# Reshaping a minibinder against a cupin domain

The target is (S)-ureidoglycine aminohydrolase cupin domain-containing protein.

Target sequence: MNNQSMEIRIEKNPTQQRLKELGISHWPIWEKEVSKFDWHYPEEETCYLLEGEAIISSANNKPIRIVQGDLVVFPKGLSCQWEIVKKVKKHYKIG

Starting binder sequence: QRELEEELKRLVEQAVEEDASDEEIEELAREIIERAGSVALARRILDFIYSIYHSQQSDVAMKLFQAVAKYLQ

The two are predicted to dock like this:
């Protein structure tokens, strides 16, 4: 059985054209105050951070910092811990 | 179909509010799939369940999501 990397992908500051092509403005919004919590992704989630800063850690990866302007893809099956360092507001979409 | 979609969403909300058991969650997942009758509507209900998981971090919502998604593989 091969181990599979659960890689989080980050695109920094995508253009407005790119965001428009993705349809970001139609995705639901999520907000979270400064906190720490565990999270599991039953499906791939793409999100675009409108505000804030968070650190994402998992057992097999070094911590990843995400900030305002990041377009982030969390892979299906990822279990991680979110640490919200500054209040986060993001658009998100699954699949 | 709009009235059906709203009814199925209400059933999801009720299950979360009432802290449905694992058996009740599986029964509801089967009901959602049967009554939706199409992949498109079932997917919209799945998205709604995910939004509840996202906003409330509900274990019931996560389990219901997984149960419904299993039928859409």
């Amino acid at each position: 059985m091969n181990n599979q990397s659960m890689e989080i992908r980050i695109e920094k500051n995508p253009t407005q054209q790119r965001l428009k092509e993705l349809g970001i403005s139609h995705w639901p919004i999520w907000e979270k105050e400064v906190s720490k919590f565990d999270w599991h992704y039953p499906e791939e989630e793409t999100c675009y951070l409108l505000e804030g800063e968070a650190i994402i850690s998992s057992a097999n990866n070094k911590p990843i910092r995400i900030v305002q302007g990041d377009l982030v893809v969390f892979p299906k099956g990822l279990s991680c811990q979110w640490e919200i360092v500054k209040k986060v507001k993001k658009h998100y979409k699954i699949g | 179909q709009r009235e059906l979609e709203e009814e199925l969403k209400r059933l999801v909300e009720q299950a979360v509010e009432e802290d449905a058991s694992d058996e009740e969650i599986e029964e509801l997942a089967r009901e959602i799939i049967e009554r939706a009758g199409s992949v498109a509507l079932a997917r919209r209900i799945l998205d709604f369940i995910y939004s509840i998981y996202h906003s409330q971090q509900s274990d019931v919502a996560m389990k219901l999501f997984q149960a419904v998604a299993k039928y859409l593989q």

All structures and binding effects described here are computed predictions, not measurements.

## Helix 3 and its neighbours

Round 1 makes H54R+F65Y in the binder. His54, on helix 3, lies against the target's Trp30, Trp39 and Tyr92 and hydrogen-bonds to Trp30 and Glu45. The binder's Phe65, on helix 4, covers target Pro42, Glu43 and Ile94. The sequence containing both substitutions is predicted to bind far more loosely. No reliable bound arrangement emerges, so neither can be singled out, and both are dropped.

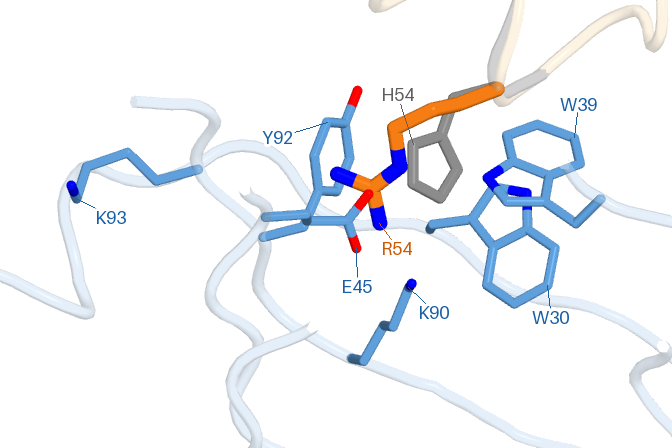
H54R overlaid on the earlier pose near target Trp30, Trp39 and Glu45, with the old side chain gray, the new orange and target residues blue. In every panel, a dashed line is a polar contact in that particular model; some don't hold up in repeat predictions, and the text doesn't count them.

Round 2 tries D47Y+Y53F. Asp47 grazes target Ile94, while the binder's Tyr53 rests on target Trp39 and hydrogen-bonds to the His40 backbone. I'd call this pair a predicted loser for binding. Its placement is uncertain. Phenylalanine lacks tyrosine's hydroxyl, which may cost that hydrogen bond, but added bulk at position 47 could also matter.

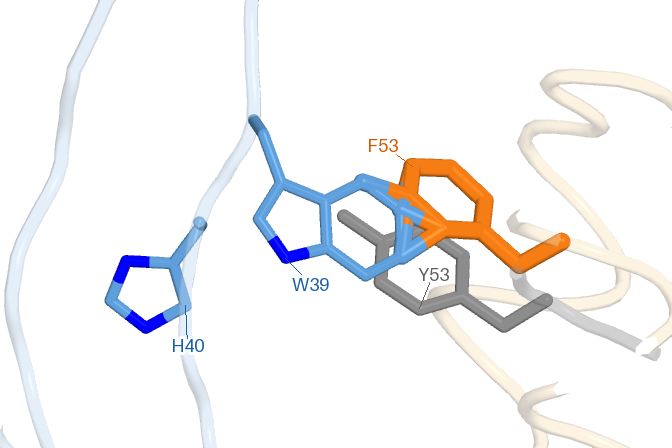
Y53F beside target Trp39 and His40.

Round 3 introduces D47H+Q57M. Asp47 again starts at the edge of target Ile94, and Gln57, in the loop after helix 3, contacts target Phe37 and Trp39. The modelled grip tightens greatly, making this the best design so far. His47 now settles against target Ile94, and Met57 keeps glutamine's aromatic partners. Hydrophobic methionine probably suits those rings better, and removing a charge beside isoleucine may help too.

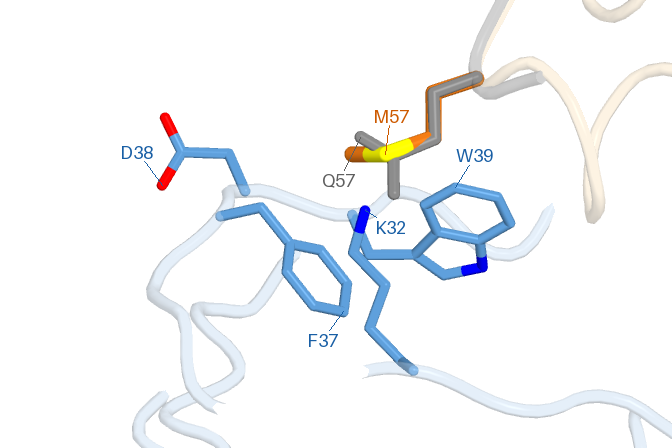
Q57M beside target Lys32, Phe37 and Trp39.

## The aromatic residues around target Pro42

Round 4 adds Y50R+F65Y to that design. Tyr50 touches target Pro42, Glu45, Tyr92 and Ile94 and hydrogen-bonds to Glu45; binder Phe65 shares the proline and isoleucine. The resulting sequence is computed to bind much more loosely, with no dependable pose. Both substitutions bring polarity to a largely hydrophobic patch, which may explain the loss.

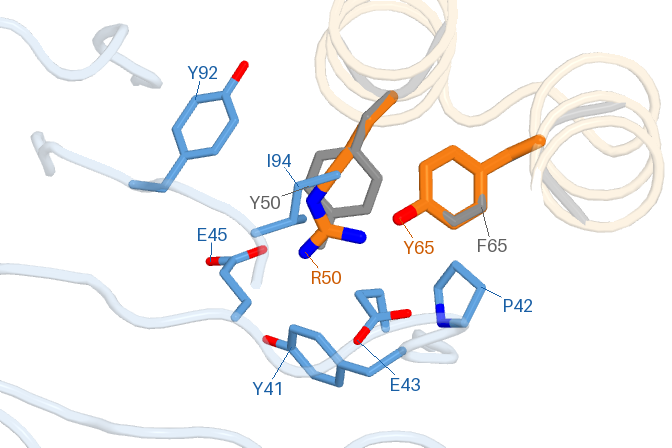
Y50R+F65Y overlaid on the earlier pose near target Pro42, Glu45 and Ile94.

Round 5 tests Y50F+Y53W. Tyr50 hydrogen-bonds to target Glu45, and Tyr53 to the backbone of target His40 while touching Trp39 and Pro42. I'd call the pair a heavy loser in predicted binding. The complex cannot be modelled confidently. Both positions stay aromatic, suggesting that a hydroxyl, the exact ring size or both matter.

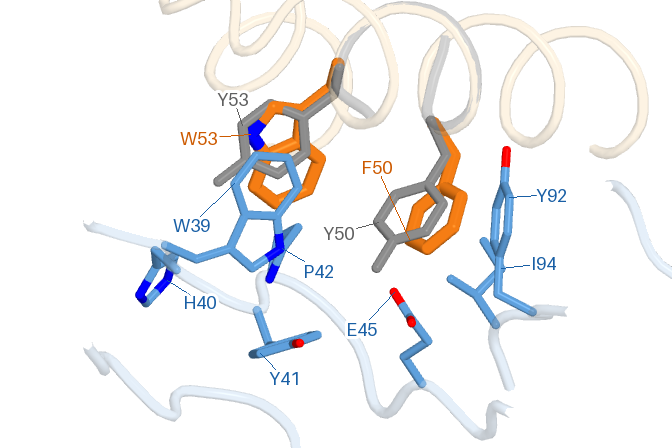
Y50F+Y53W overlaid on the earlier pose near target Trp39, His40 and Glu45.

## The loop and the flanks of helix 3

Round 6 makes S51A+M57Q. Ser51 only brushes target Tyr92, whereas Met57 lies on target Phe37 and Trp39. The predicted grip loosens. Ala51 remains a marginal contact, and Gln57 retains only the tryptophan. Returning a polar amide to this aromatic surface seems the likelier cause.

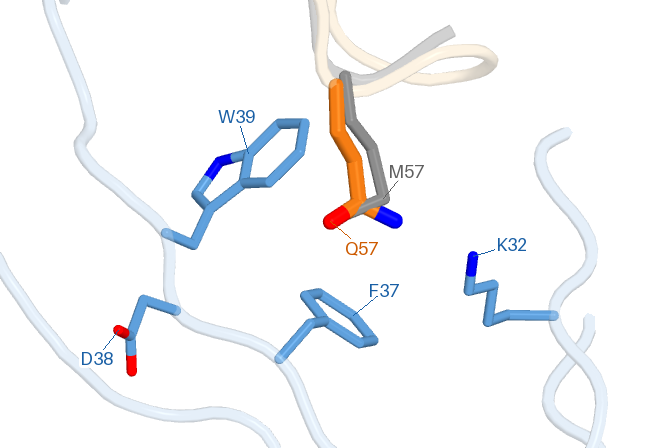
M57Q beside target Phe37 and Trp39.

Round 7 pairs S51V+Y53M, replacing the serine near target Tyr92 and the tyrosine that meets target Trp39, His40 and Pro42. This sequence is expected to bind far more loosely, and its pose is unresolved. Methionine offers neither ring nor hydroxyl, though branched valine, often uncomfortable in helices, could share the blame.

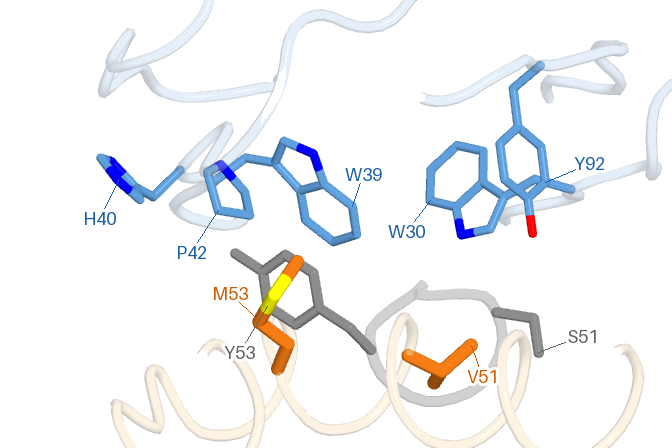
S51V+Y53M near target Trp39, His40 and Tyr92.

Round 8 tries L46K+M57Q. Leu46 has no lasting contact, and Met57 sits against target Phe37 and Trp39. On the prediction, I'd call this a loser for binding. Yet Lys46 forms a salt bridge with target Glu43, His54 gains a hydrogen bond to target Lys90, and Gln57 touches both rings. The new polar contacts apparently cannot make up for losing methionine's hydrophobic character.

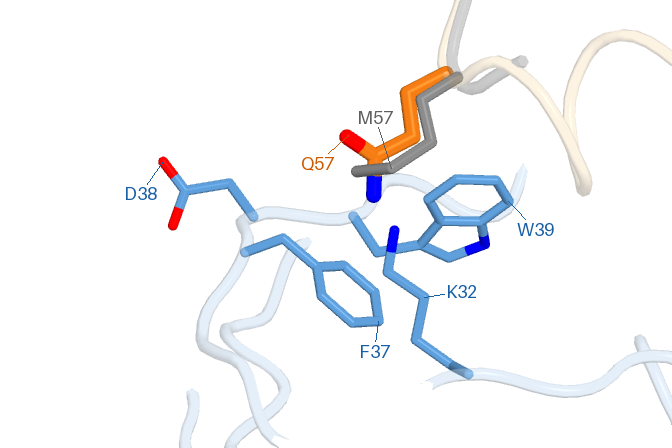
M57Q near target Lys32, Phe37 and Trp39.

## Helices 3 and 4 across the target's strands

Round 9 makes Y50R+F65Q, removing both binder rings that cover target Pro42 and Ile94. The computed grip loosens sharply, and no trustworthy pose results. Arginine could in principle pair with target Glu45, but flexible polar side chains probably replace these broad ring surfaces poorly.

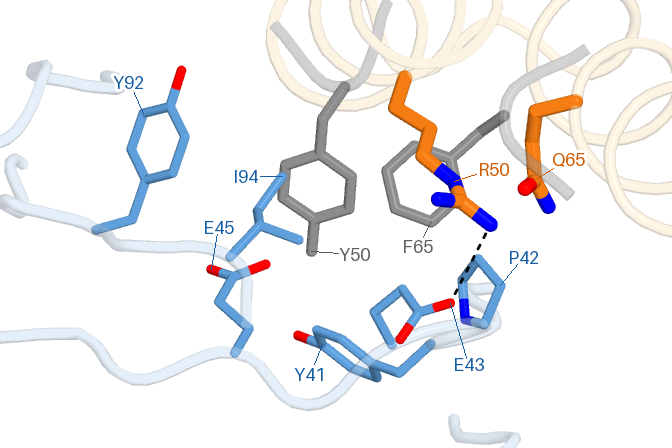
Y50R+F65Q near target Pro42, Glu45 and Ile94.

Round 10 tests H54L+F65Y. His54 hydrogen-bonds to target Trp30 and Glu45 amid aromatic rings, and Phe65 contacts target Pro42, Glu43 and Ile94. The sequence carrying these is predicted to bind much more loosely, without a settled pose. Leucine's side chain cannot hydrogen-bond to glutamate, but F65Y, also present in rounds 1 and 4, could itself be harmful.

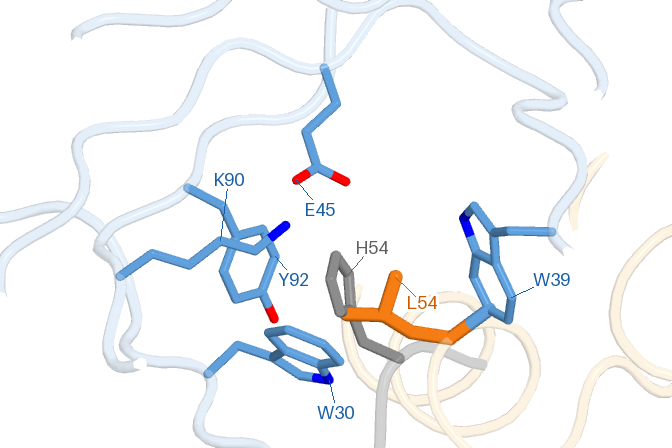
H54L among target Trp30, Trp39, Glu45 and Tyr92.

Round 11 introduces H54K+M62R. His54 has those same partners, while Met62 on helix 4 now only skims target His40. I'd call this a predicted winner for binding, and it becomes the best design so far.

Lys54 keeps the aromatic contacts and the backbone hydrogen bond to target Trp30, and forms a salt bridge with Glu45, despite the target's like-charged Lys90 nearby. Arg62 leans on target His40. Elsewhere, Met57 reaches target Lys32, and Tyr50 loses its packing against target Glu45 but keeps the hydrogen bond. Lysine plausibly fits by laying its carbon chain along the rings and offering its charge to glutamate, although either substitution could supply the gain.

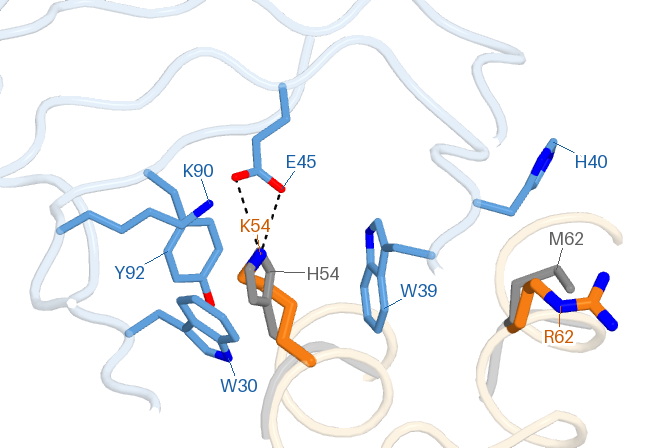
H54K+M62R near target Trp30, His40, Glu45 and Lys90.

## The rim and beyond

Round 12 adds L46K+Q66E to the updated design. Leu46 makes no persistent contact, and Gln66 touches target Pro42. The modelled grip neither tightens nor loosens appreciably, so the pair is not kept. Similarly shaped Glu66 preserves the proline contact, while Lys46 does not repeat its earlier salt bridge.

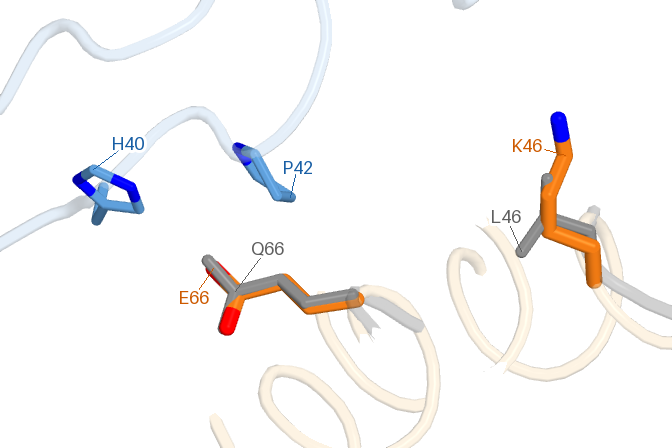
L46K+Q66E with target His40 and Pro42.

Round 13 makes D19G+R44E, at binder loop and helix 3 positions that do not steadily engage the target. The sequence containing them is predicted to bind about as tightly as before and is set aside. Neither new residue gains a partner, which probably explains the indifference.

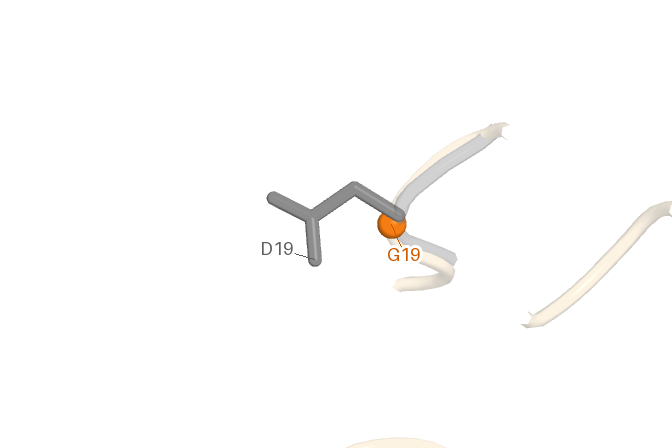
D19G, with no target residue close enough to draw.

Round 14 tries Q1S+L46K, where neither Gln1 nor Leu46 holds a regular contact. I'd call it neutral for predicted binding, and the best design so far stands. The replacements also stay unengaged, again suggesting that Lys46 is no dependable partner for target Glu43.

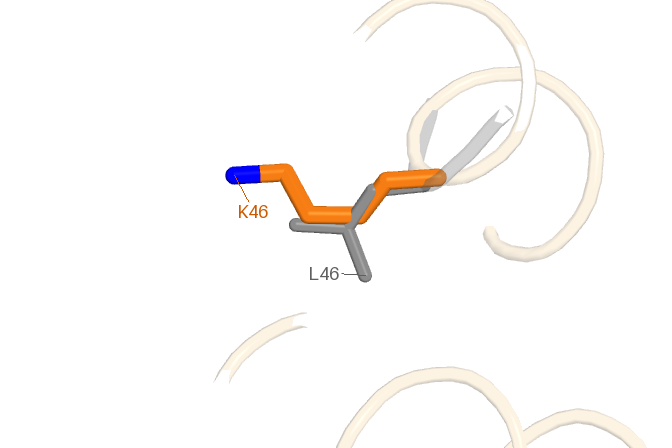
L46K, with no target residue within drawing range.

## From target Ile94 to Phe37

Round 15 tests H47V+Y50R. Both old residues contact target Ile94, and Tyr50 also meets target Pro42, Tyr92 and Glu45. The variant's predicted grip loosens greatly, leaving its position uncertain. Losing the well-connected tyrosine is the likelier cause, though valine's effect is not separated.

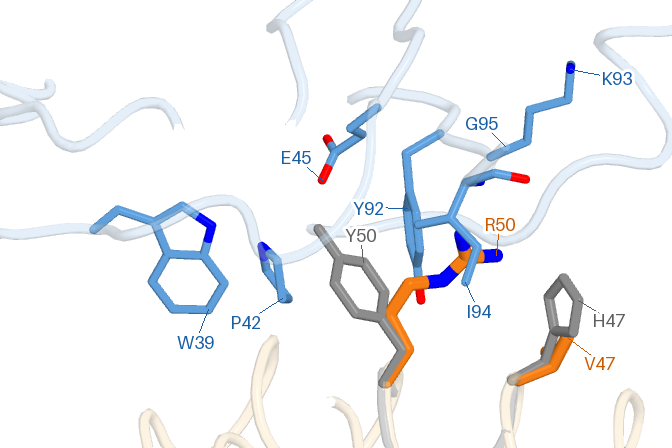
H47V+Y50R overlaid on the earlier pose near target Glu45, Tyr92 and Ile94.

Round 16 makes H47D+Y50H, changing the same neighbours of target Ile94. This sequence is computed to bind far more loosely, with no convincing pose. At position 50, histidine may be too short to reproduce tyrosine's bond to target Glu45, while Asp47 restores a charge beside a hydrophobic surface.

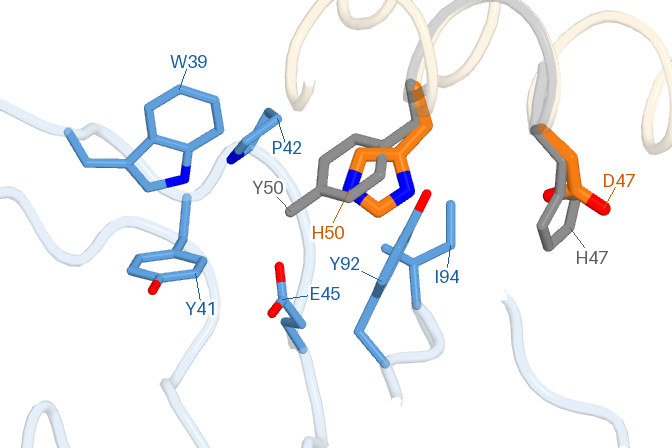
H47D+Y50H overlaid on the earlier pose near target Pro42, Glu45 and Ile94.

Round 17 pairs Y50R+Q73F. Tyr50 spans target Pro42, Glu45, Tyr92 and Ile94, whereas the binder's terminal Gln73 merely grazes target Glu43 and Lys76. I'd call this a major loser for modelled binding. No reliable contacts can be read, but with the other substitution so peripheral, suspicion falls mainly on Y50R.

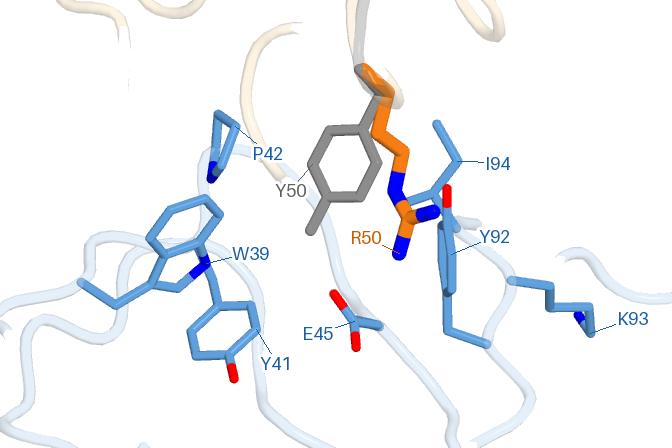
Y50R overlaid on the earlier pose near target Pro42, Glu45 and Tyr92.

Round 18 applies H47D+M57Q, restoring two starting residues. His47 rests on target Ile94, and Met57 on target Lys32, Phe37 and Trp39. The expected grip loosens greatly. Asp47 has no stable contact, and Gln57 keeps the rings but loses the lysine. This mirrors round 3 and supports the pair's value without dividing the credit.

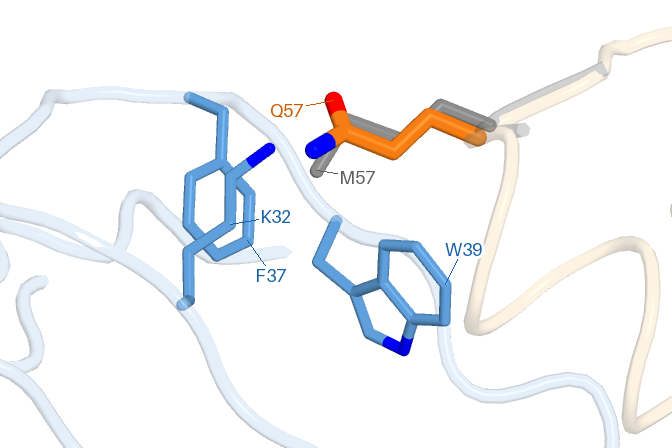
M57Q beside target Lys32, Phe37 and Trp39.

Round 19 tries Y50R+M57I, replacing the tyrosine bonded to target Glu45 and the methionine against target Lys32, Phe37 and Trp39. The sequence is predicted to bind much more loosely and cannot be placed with confidence. Every variant carrying Y50R fares this badly, so little can be inferred about isoleucine.

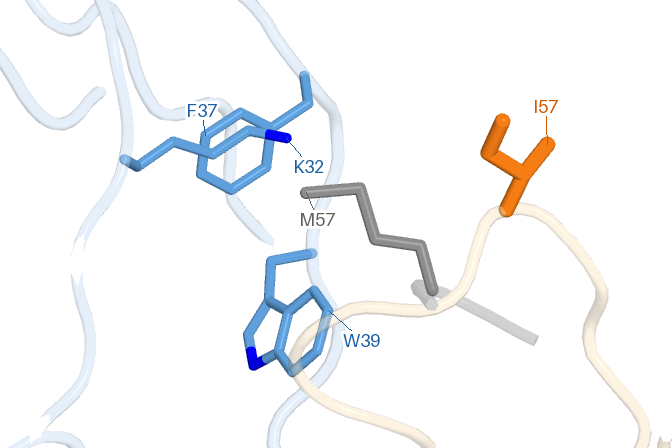
M57I overlaid on the earlier pose near target Lys32, Phe37 and Trp39.

## The whole interface

The best design overall comes from round 11 and carries D47H+H54K+Q57M+M62R. Its interface is confidently modelled, and it is predicted to bind far better than the starting design.

Final binder sequence: QRELEEELKRLVEQAVEEDASDEEIEELAREIIERAGSVALARRILHFIYSIYKSQMSDVARKLFQAVAKYLQ

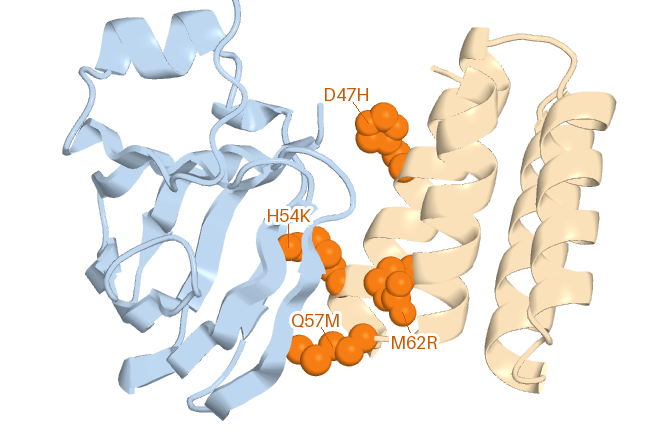
The final complex, with the target pale blue, the binder pale orange and side chains that differ from the start as orange spheres.

The predictions favor keeping the binder's aromatic core: Tyr50 covering target Pro42, Tyr92 and Ile94 while bonding to Glu45; Tyr53 joining target Trp39 and the His40 backbone; and Phe65 over target Pro42 and Ile94. Around it, they favor histidine at 47 against target Ile94, lysine at 54 between the target's rings and Glu45, hydrophobic methionine at 57 on target Phe37 and Trp39, and long-reaching arginine at 62 against target His40.

They disfavor replacing the core rings, even with other aromatics, and returning to Asp47 and Gln57. Changing charges at the rim or away from the target brings no predicted gain. Because every round changes two residues, these preferences are firmer for the pairs than for any single substitution.